Side-chain recognition between a minibinder and a PqqD family protein

The target was a PqqD family protein from unclassified Bacteroidota, possibly a single domain of it.

Target sequence: MDKKYVRKKELLSSRMDNEIVMMHPESGKYFALNPVASRIWDLLETPHNLNELIEKLLKEFDVSEETCCKEVSAFLKEMSEKKLVVISEQG

Starting binder sequence: LLDLLDRNGKKMVELDEEEVDRILVRMIARGAPGAHELVAEYFKQRTGKEIDLSDEQLLEIVQKIAKEKGVDPEEVTFDDLIEAILN

Predicted starting complex, target first:
């Protein structure tokens, strides 16, 4: 797995409880992240590949590996499409 | 905040104006660190004016409005906040 994900640096955010509210400065739009998404967001402060994310999330949440992989992949795709996450291919 | 996210099991939602209004005031009232940056951008979107107020200054303003109106700080509206800052 060579593809790594990292959160975009220009976003404004603040945390309330285990949830995050963020704003994308280019669009001016506000987003809210649930506790699982907020944890993924925290991990993406540094580059992670998909396997690294799944491994950490399985330790913290009661979820099957199959479900975790499917949901994390879908979430990363959504984040990338909204320009909240950047993808790099580093070996 | 959780009410929106529980719908359809979504991990992330884009907030509409009403949701942003309520959530930002709630974040101020609960002392969420860094809320002032989000508030300043929304204030600029709503009014065209830039503000440079800290989390603590915003909390003080919200608490003052709440006392004057006899409501909880989380019931203060963003319109109330705008009015207090501009006037």

All structures and binding changes described here were computed predictions, not measurements.

Once G34K was made in the starting binder, the predicted interaction with the target was preserved. Glycine at this loop position only grazed the target's S13 and S14, and lysine did the same, so the long side chain added no real contact. The starting design remained the parent.

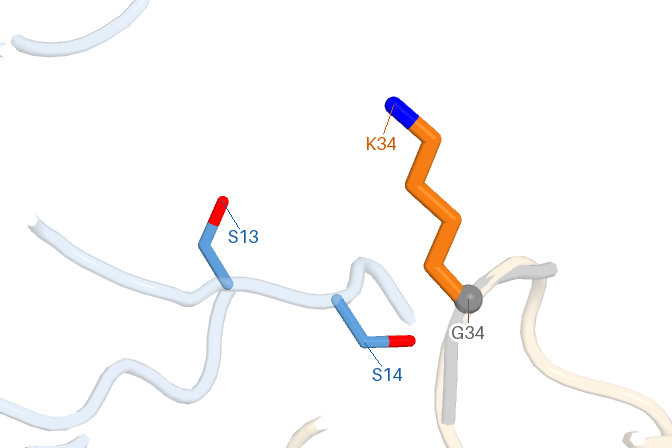
G34K beside target S13 and S14, with the old side chain gray, the new one orange and target residues blue, as in all close-ups. In every panel, a dashed line is a polar contact in that particular model; the text follows the consensus of the predictions, so the two can differ.

With L2I adopted, the target was predicted to be held about as tightly as before. The binder's L2 had rested against target E19, which isoleucine hardly reached, while binder L24 gained contact with target Y30. The mutation was not kept.

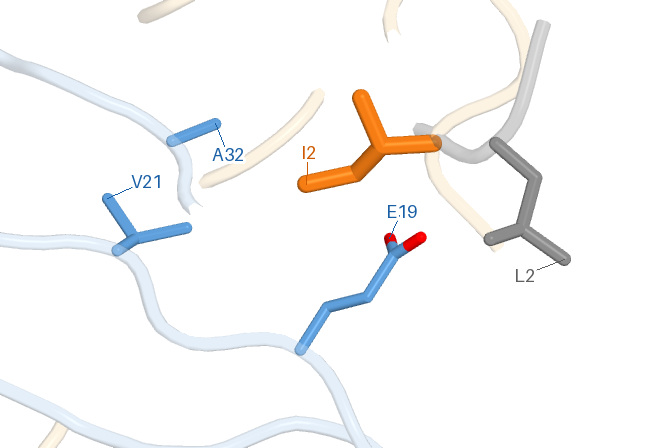
L2I with target E19, V21 and A32.

The mutant combining L2Y, K11E and L38Q had weaker predicted affinity and was set aside. Tyrosine moved from target E19 to P35. Glutamate at 11 replaced a salt bridge to target E71 with a close approach of like charges. Glutamine at 38 hydrogen-bonded to the backbone of target V21 but lost leucine's packing against S14, V21 and M22. Charge repulsion and poorer packing were both plausible costs, though they could not be separated.

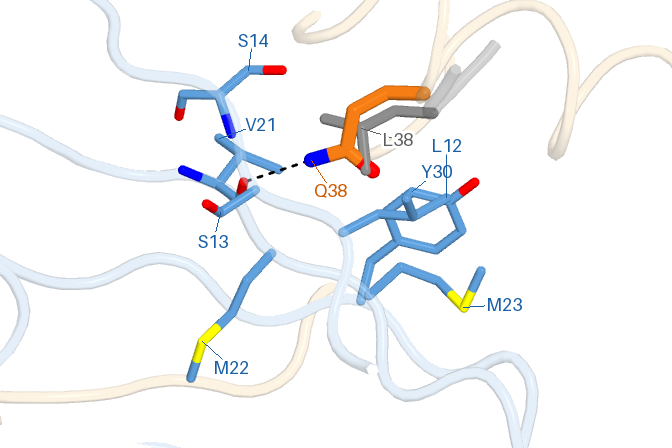
L38Q among target L12, S13, S14, V21, M22, M23 and Y30.

Once L5K and V13I were introduced, the modelled interaction stayed much as in the parent, which was retained. Lysine gave up leucine's contacts with target A32, L33 and N34, while binder E14 gained a salt bridge to target K82. Isoleucine kept the strand's hydrogen bond to target A32, as expected for a bond between backbones.

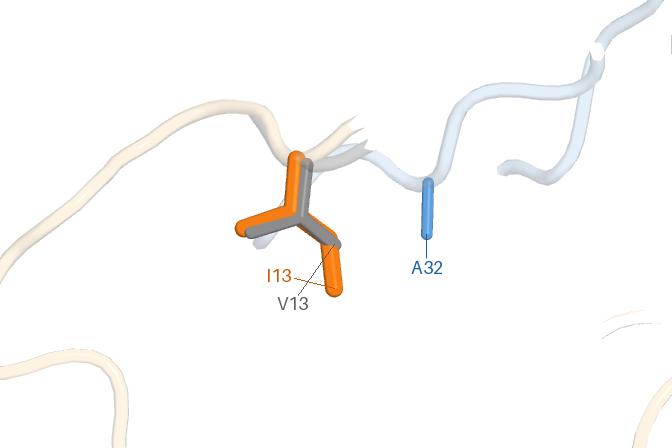
V13I next to target A32.

With K11M in place, the target was predicted to be held more tightly. Methionine forfeited the salt bridge to target E71 but kept the backbone hydrogen bond to N34 and the packing against N34, E71 and F75, and it also reached V36 and A37. Binder E14 paired with target K82 as well. A flexible nonpolar chain apparently suited this largely hydrophobic patch better than a charged one. This mutant became the parent.

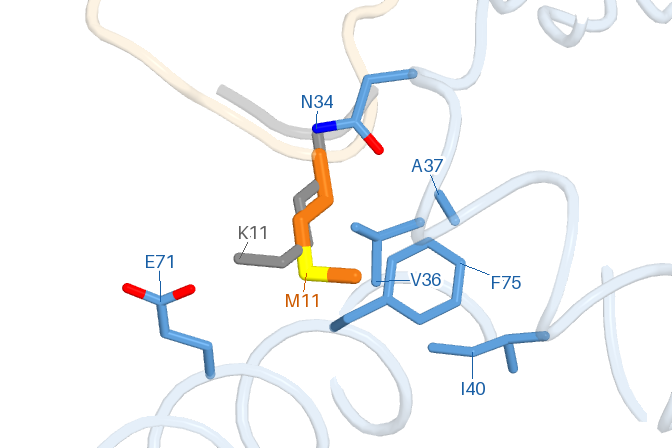
K11M with target N34, V36, A37, I40, E71 and F75.

R26M left predicted affinity essentially as it was and was not carried forward. Arginine and methionine both lay against target M16 from the binder's first helix, suggesting that the contact did not require a charge.

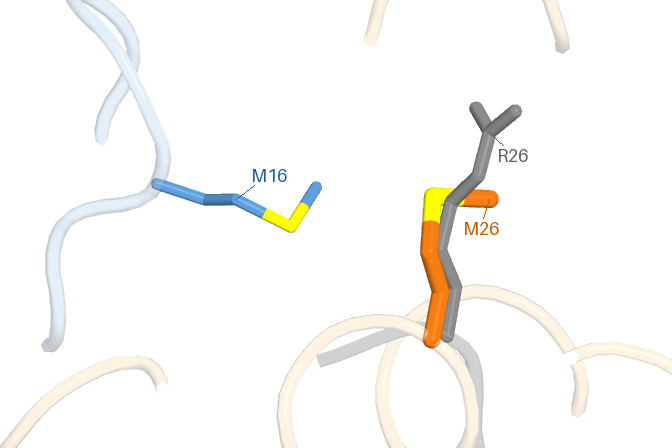
R26M beside target M16.

Once R26N and L38R were made, the computed interaction was severely undermined, and the mutant was discarded. Asparagine still touched target M16. Arginine at 38 formed hydrogen bonds to target S13 and S14 but abandoned L12, V21, M22 and Y30, and the binder's M27 and P33 lost contacts too. As with glutamine earlier, new polar bonds seemed a poor exchange for leucine's fit, although neither replacement was tested alone.

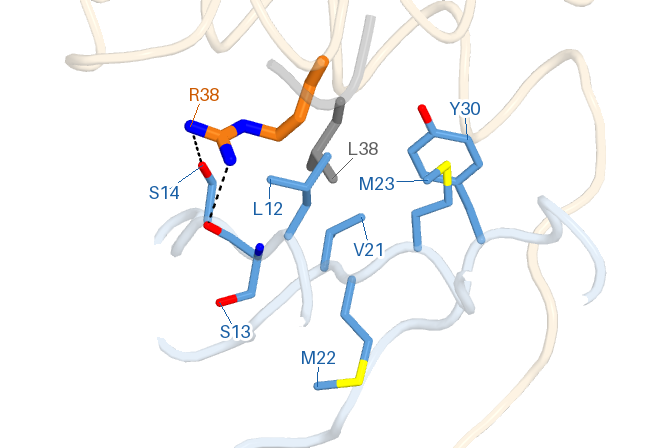
L38R with target L12, S13, S14, V21, M22, M23 and Y30.

With M12L, V20T and E37K adopted together, a tighter hold on the target was predicted, making this the new parent. Leucine occupied the same pocket as methionine, formed by target F31, L33, F75, E78, M79 and L84. Threonine kept valine's contact with target Y30, and lysine at 37 largely withdrew from target L12. Elsewhere, the backbone of binder L1 bonded to target E19, and binder A32 met target M16. No single mutation could be credited.

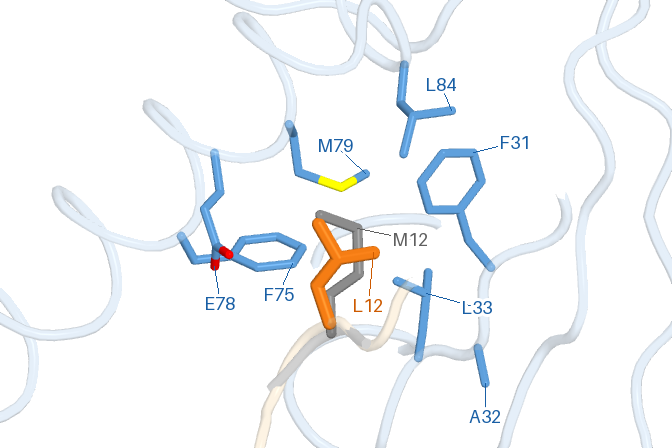
M12L amid target F31, A32, L33, F75, E78, M79 and L84.

L15M made little difference to predicted affinity, and leucine was retained. Methionine preserved the backbone hydrogen bond to target Y30 and the packing against Y30 and F31. It lost only the contact with target A32, which appeared dispensable.

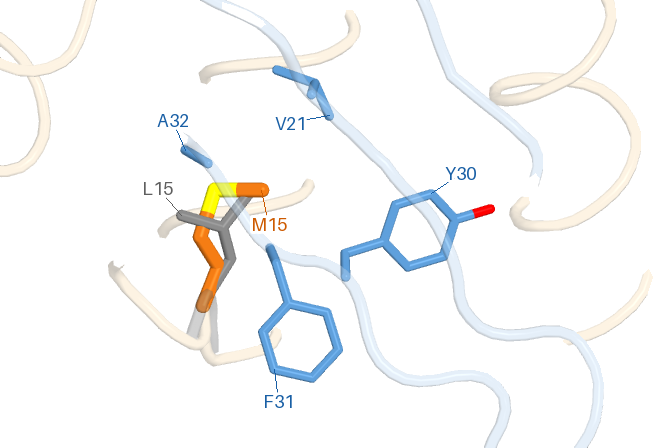
L15M near target V21, Y30, F31 and A32.

Once K10N, M11Q and A32Y were introduced, the predicted interaction was weakened, so the parent stood. Asparagine lost the backbone hydrogen bond from position 10 to target N34. Glutamine at 11, similar to methionine in length but polar, no longer reached target V36, A37 or E71. Tyrosine at 32 added a hydrogen bond to target D17. The retreat from the hydrophobic patch was a likely, though not isolated, cause.

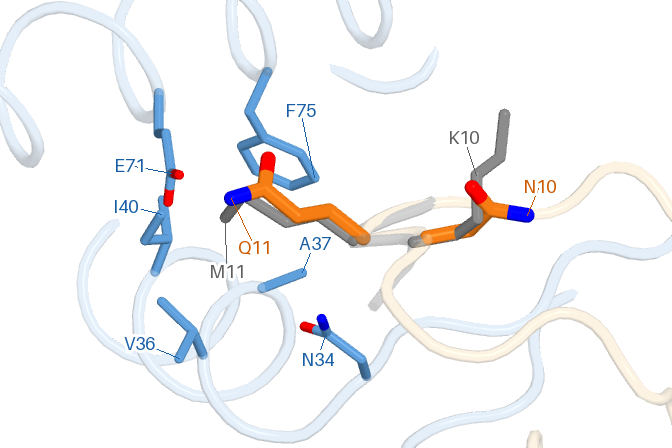
M11Q and K10N with target N34, V36, A37, I40, E71 and F75.

With E14R, L24F and R26Q, the target was expected to be held more weakly, and the mutations were dropped. The binder's E14 had formed salt bridges with target K29 and K82; arginine lost both and brought a positive charge close to K29. Phenylalanine at 24 gained packing against target V21 and Y30, whereas glutamine at 26 scarcely met M16. The charge reversal offered the simplest explanation, but the loss of binder L1's contacts may also have mattered.

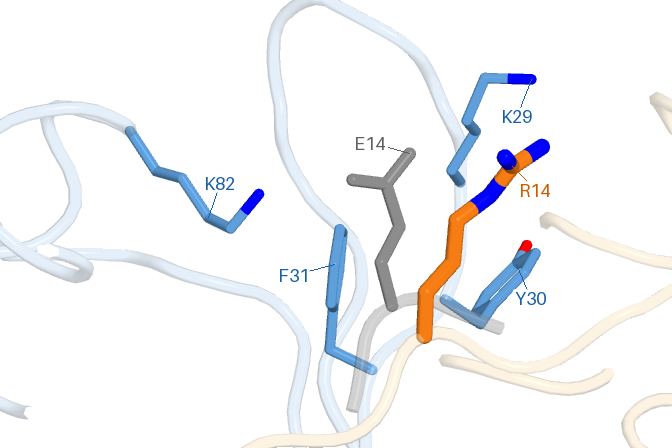
E14R with target K29, Y30, F31 and K82.

L1K left modelled affinity about the same and was not adopted. Lysine made no lasting contact where leucine had touched target M16 and E19, and the neighboring binder L2 also let go of E19 and N34. The binder's N-terminus therefore seemed to contribute little.

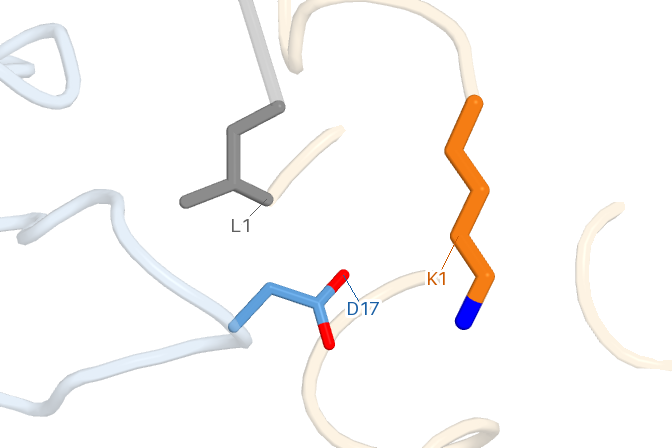
L1K near target D17, with the old binder laid onto the new pose.

Once V13N and Y42H were made, the predicted interaction was strengthened, and this mutant became the parent. Asparagine kept the backbone hydrogen bond to target A32. Histidine, a smaller aromatic residue than tyrosine, kept both the packing and the backbone-mediated hydrogen bond with target Y30. Binder K10 lost its bond to target N34. These contacts did not explain the gain.

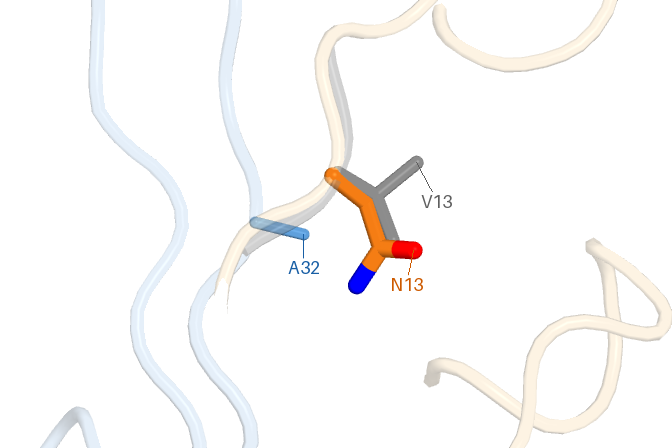
V13N next to target A32.

With L24F, R30L and P33Y adopted, the predicted hold on the target was far weaker, and the parent was kept. Phenylalanine again reached target V21 and Y30. Leucine at 30 stayed against target M16 but could not replace arginine's salt bridge to D17, while tyrosine at 33 retained the backbone bond to target S14. The binder's L38 and H42 both lost their packing against target Y30, suggesting that the added bulk had disturbed the seating of the second helix.

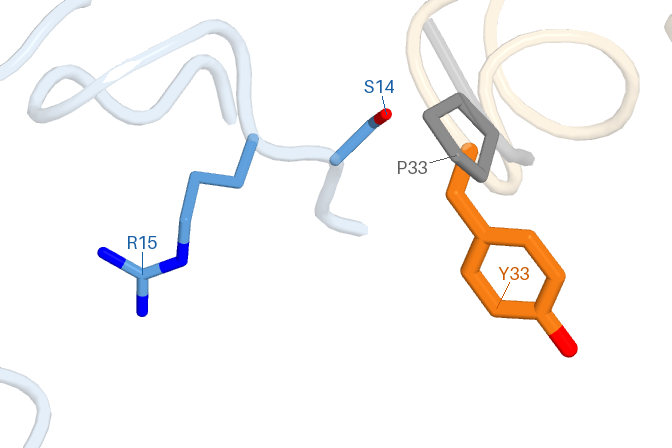
P33Y beside target S14 and R15.

The combination of L2Y, E14K and H42P sharply reduced predicted affinity and was rejected. Tyrosine left target E19 and N34 for F61. Lysine at 14 lost the salt bridges to target K29 and K82, as arginine had. Proline still touched target Y30 but lost the hydrogen bond to it and, lacking an amide hydrogen, may have distorted the binder's second helix. Any of these changes could have contributed.

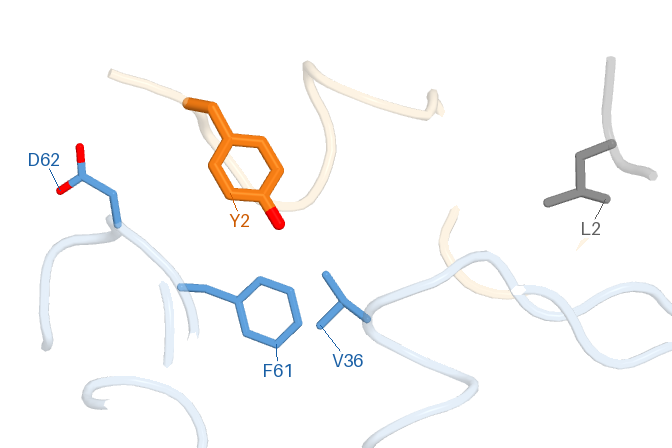
L2Y with target V36, F61 and D62, the old binder laid onto the new pose.

Once L2F, K10F and E41P were introduced, the modelled interaction was undermined, leaving the parent in place. Phenylalanine at 2 had no stable partner, and binder L1 also left target E19. Phenylalanine at 10 restored a backbone bond to target N34, and proline kept glutamate's contact with target M23. Because N-terminal contacts had been lost earlier at little predicted cost, strain from a proline within the helix was a reasonable but unproven explanation.

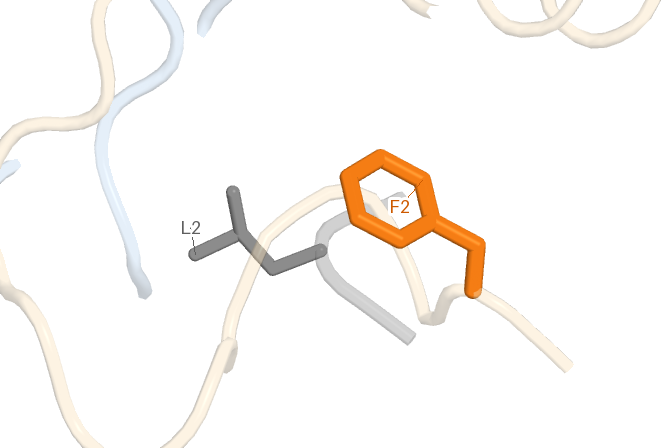
L2F, with the old binder laid onto the new pose and no target residue close enough to be drawn.

With L12A in the binder, the target was predicted to be held more weakly, and leucine was kept. Alanine touched only target F75, losing F31, L33, E78, M79 and L84. Since leucine and methionine had both filled this pocket, the single mutation pointed to a need for hydrophobic bulk.

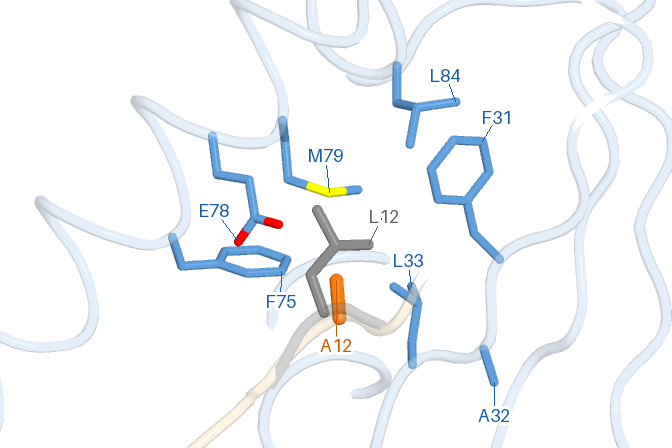
L12A amid target F31, A32, L33, F75, E78, M79 and L84.

M11K and L12M, which together restored the starting residues, greatly weakened predicted affinity and were not kept. Lysine regained the salt bridge to target E71 but lost V36 and A37, and methionine at 12 remained in its pocket without reaching F75. This agreed with the earlier result for K11M alone, although the share due to position 12 was unresolved.

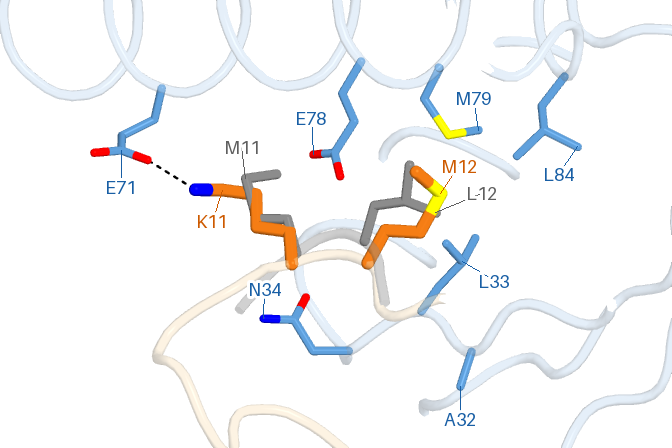
L12M and M11K with target A32, L33, N34, E71, E78, M79 and L84.

The best design overall carried K11M, M12L, V13N, V20T, E37K and Y42H. Its interface was modelled with confidence, and it was predicted to bind far better than the starting design.

Final binder sequence: LLDLLDRNGKMLNELDEEETDRILVRMIARGAPGAHKLVAEHFKQRTGKEIDLSDEQLLEIVQKIAKEKGVDPEEVTFDDLIEAILN

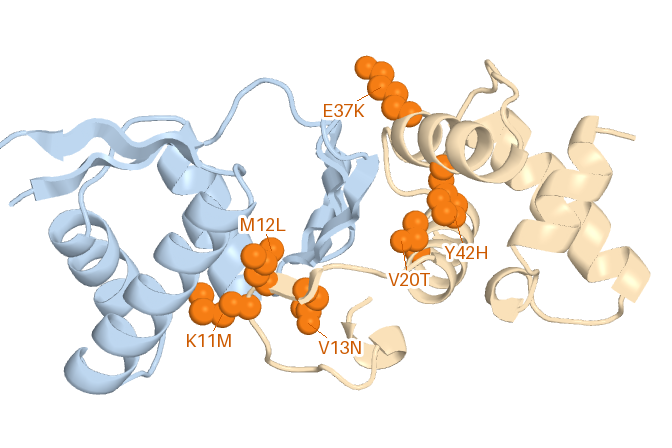
The final complex, with the target pale blue, the binder pale orange and side chains that differ from the start shown as orange spheres.

The predictions favored a binder that laid residues 11 to 15 along the target's strand, making backbone hydrogen bonds to N34, A32 and Y30. On that segment, position 11 did best with methionine against target V36, A37 and F75, and position 12 needed a sizeable nonpolar side chain, leucine in the best design, for the pocket around target F31, L33, M79 and L84. Position 14 appeared to call for an acidic residue between target K29 and K82, whereas position 13 accommodated varied side chains and position 15 accepted leucine or methionine.

From the binder's helices, the predictions favored leucine at 38 against target V21, M22 and Y30, an aromatic residue at 42 beside Y30, and arginine at 30 paired with D17, though these preferences rested on combined mutations. Binder positions 1 and 34 were tolerant, as were 2 and 26 for the substitutions tested alone. The changes to avoid, on the same computed evidence, were a small residue at 12, polar or charged residues at 11 or 38, a positive charge at 14, proline in the second helix, and bulky additions that pulled that helix away from target Y30.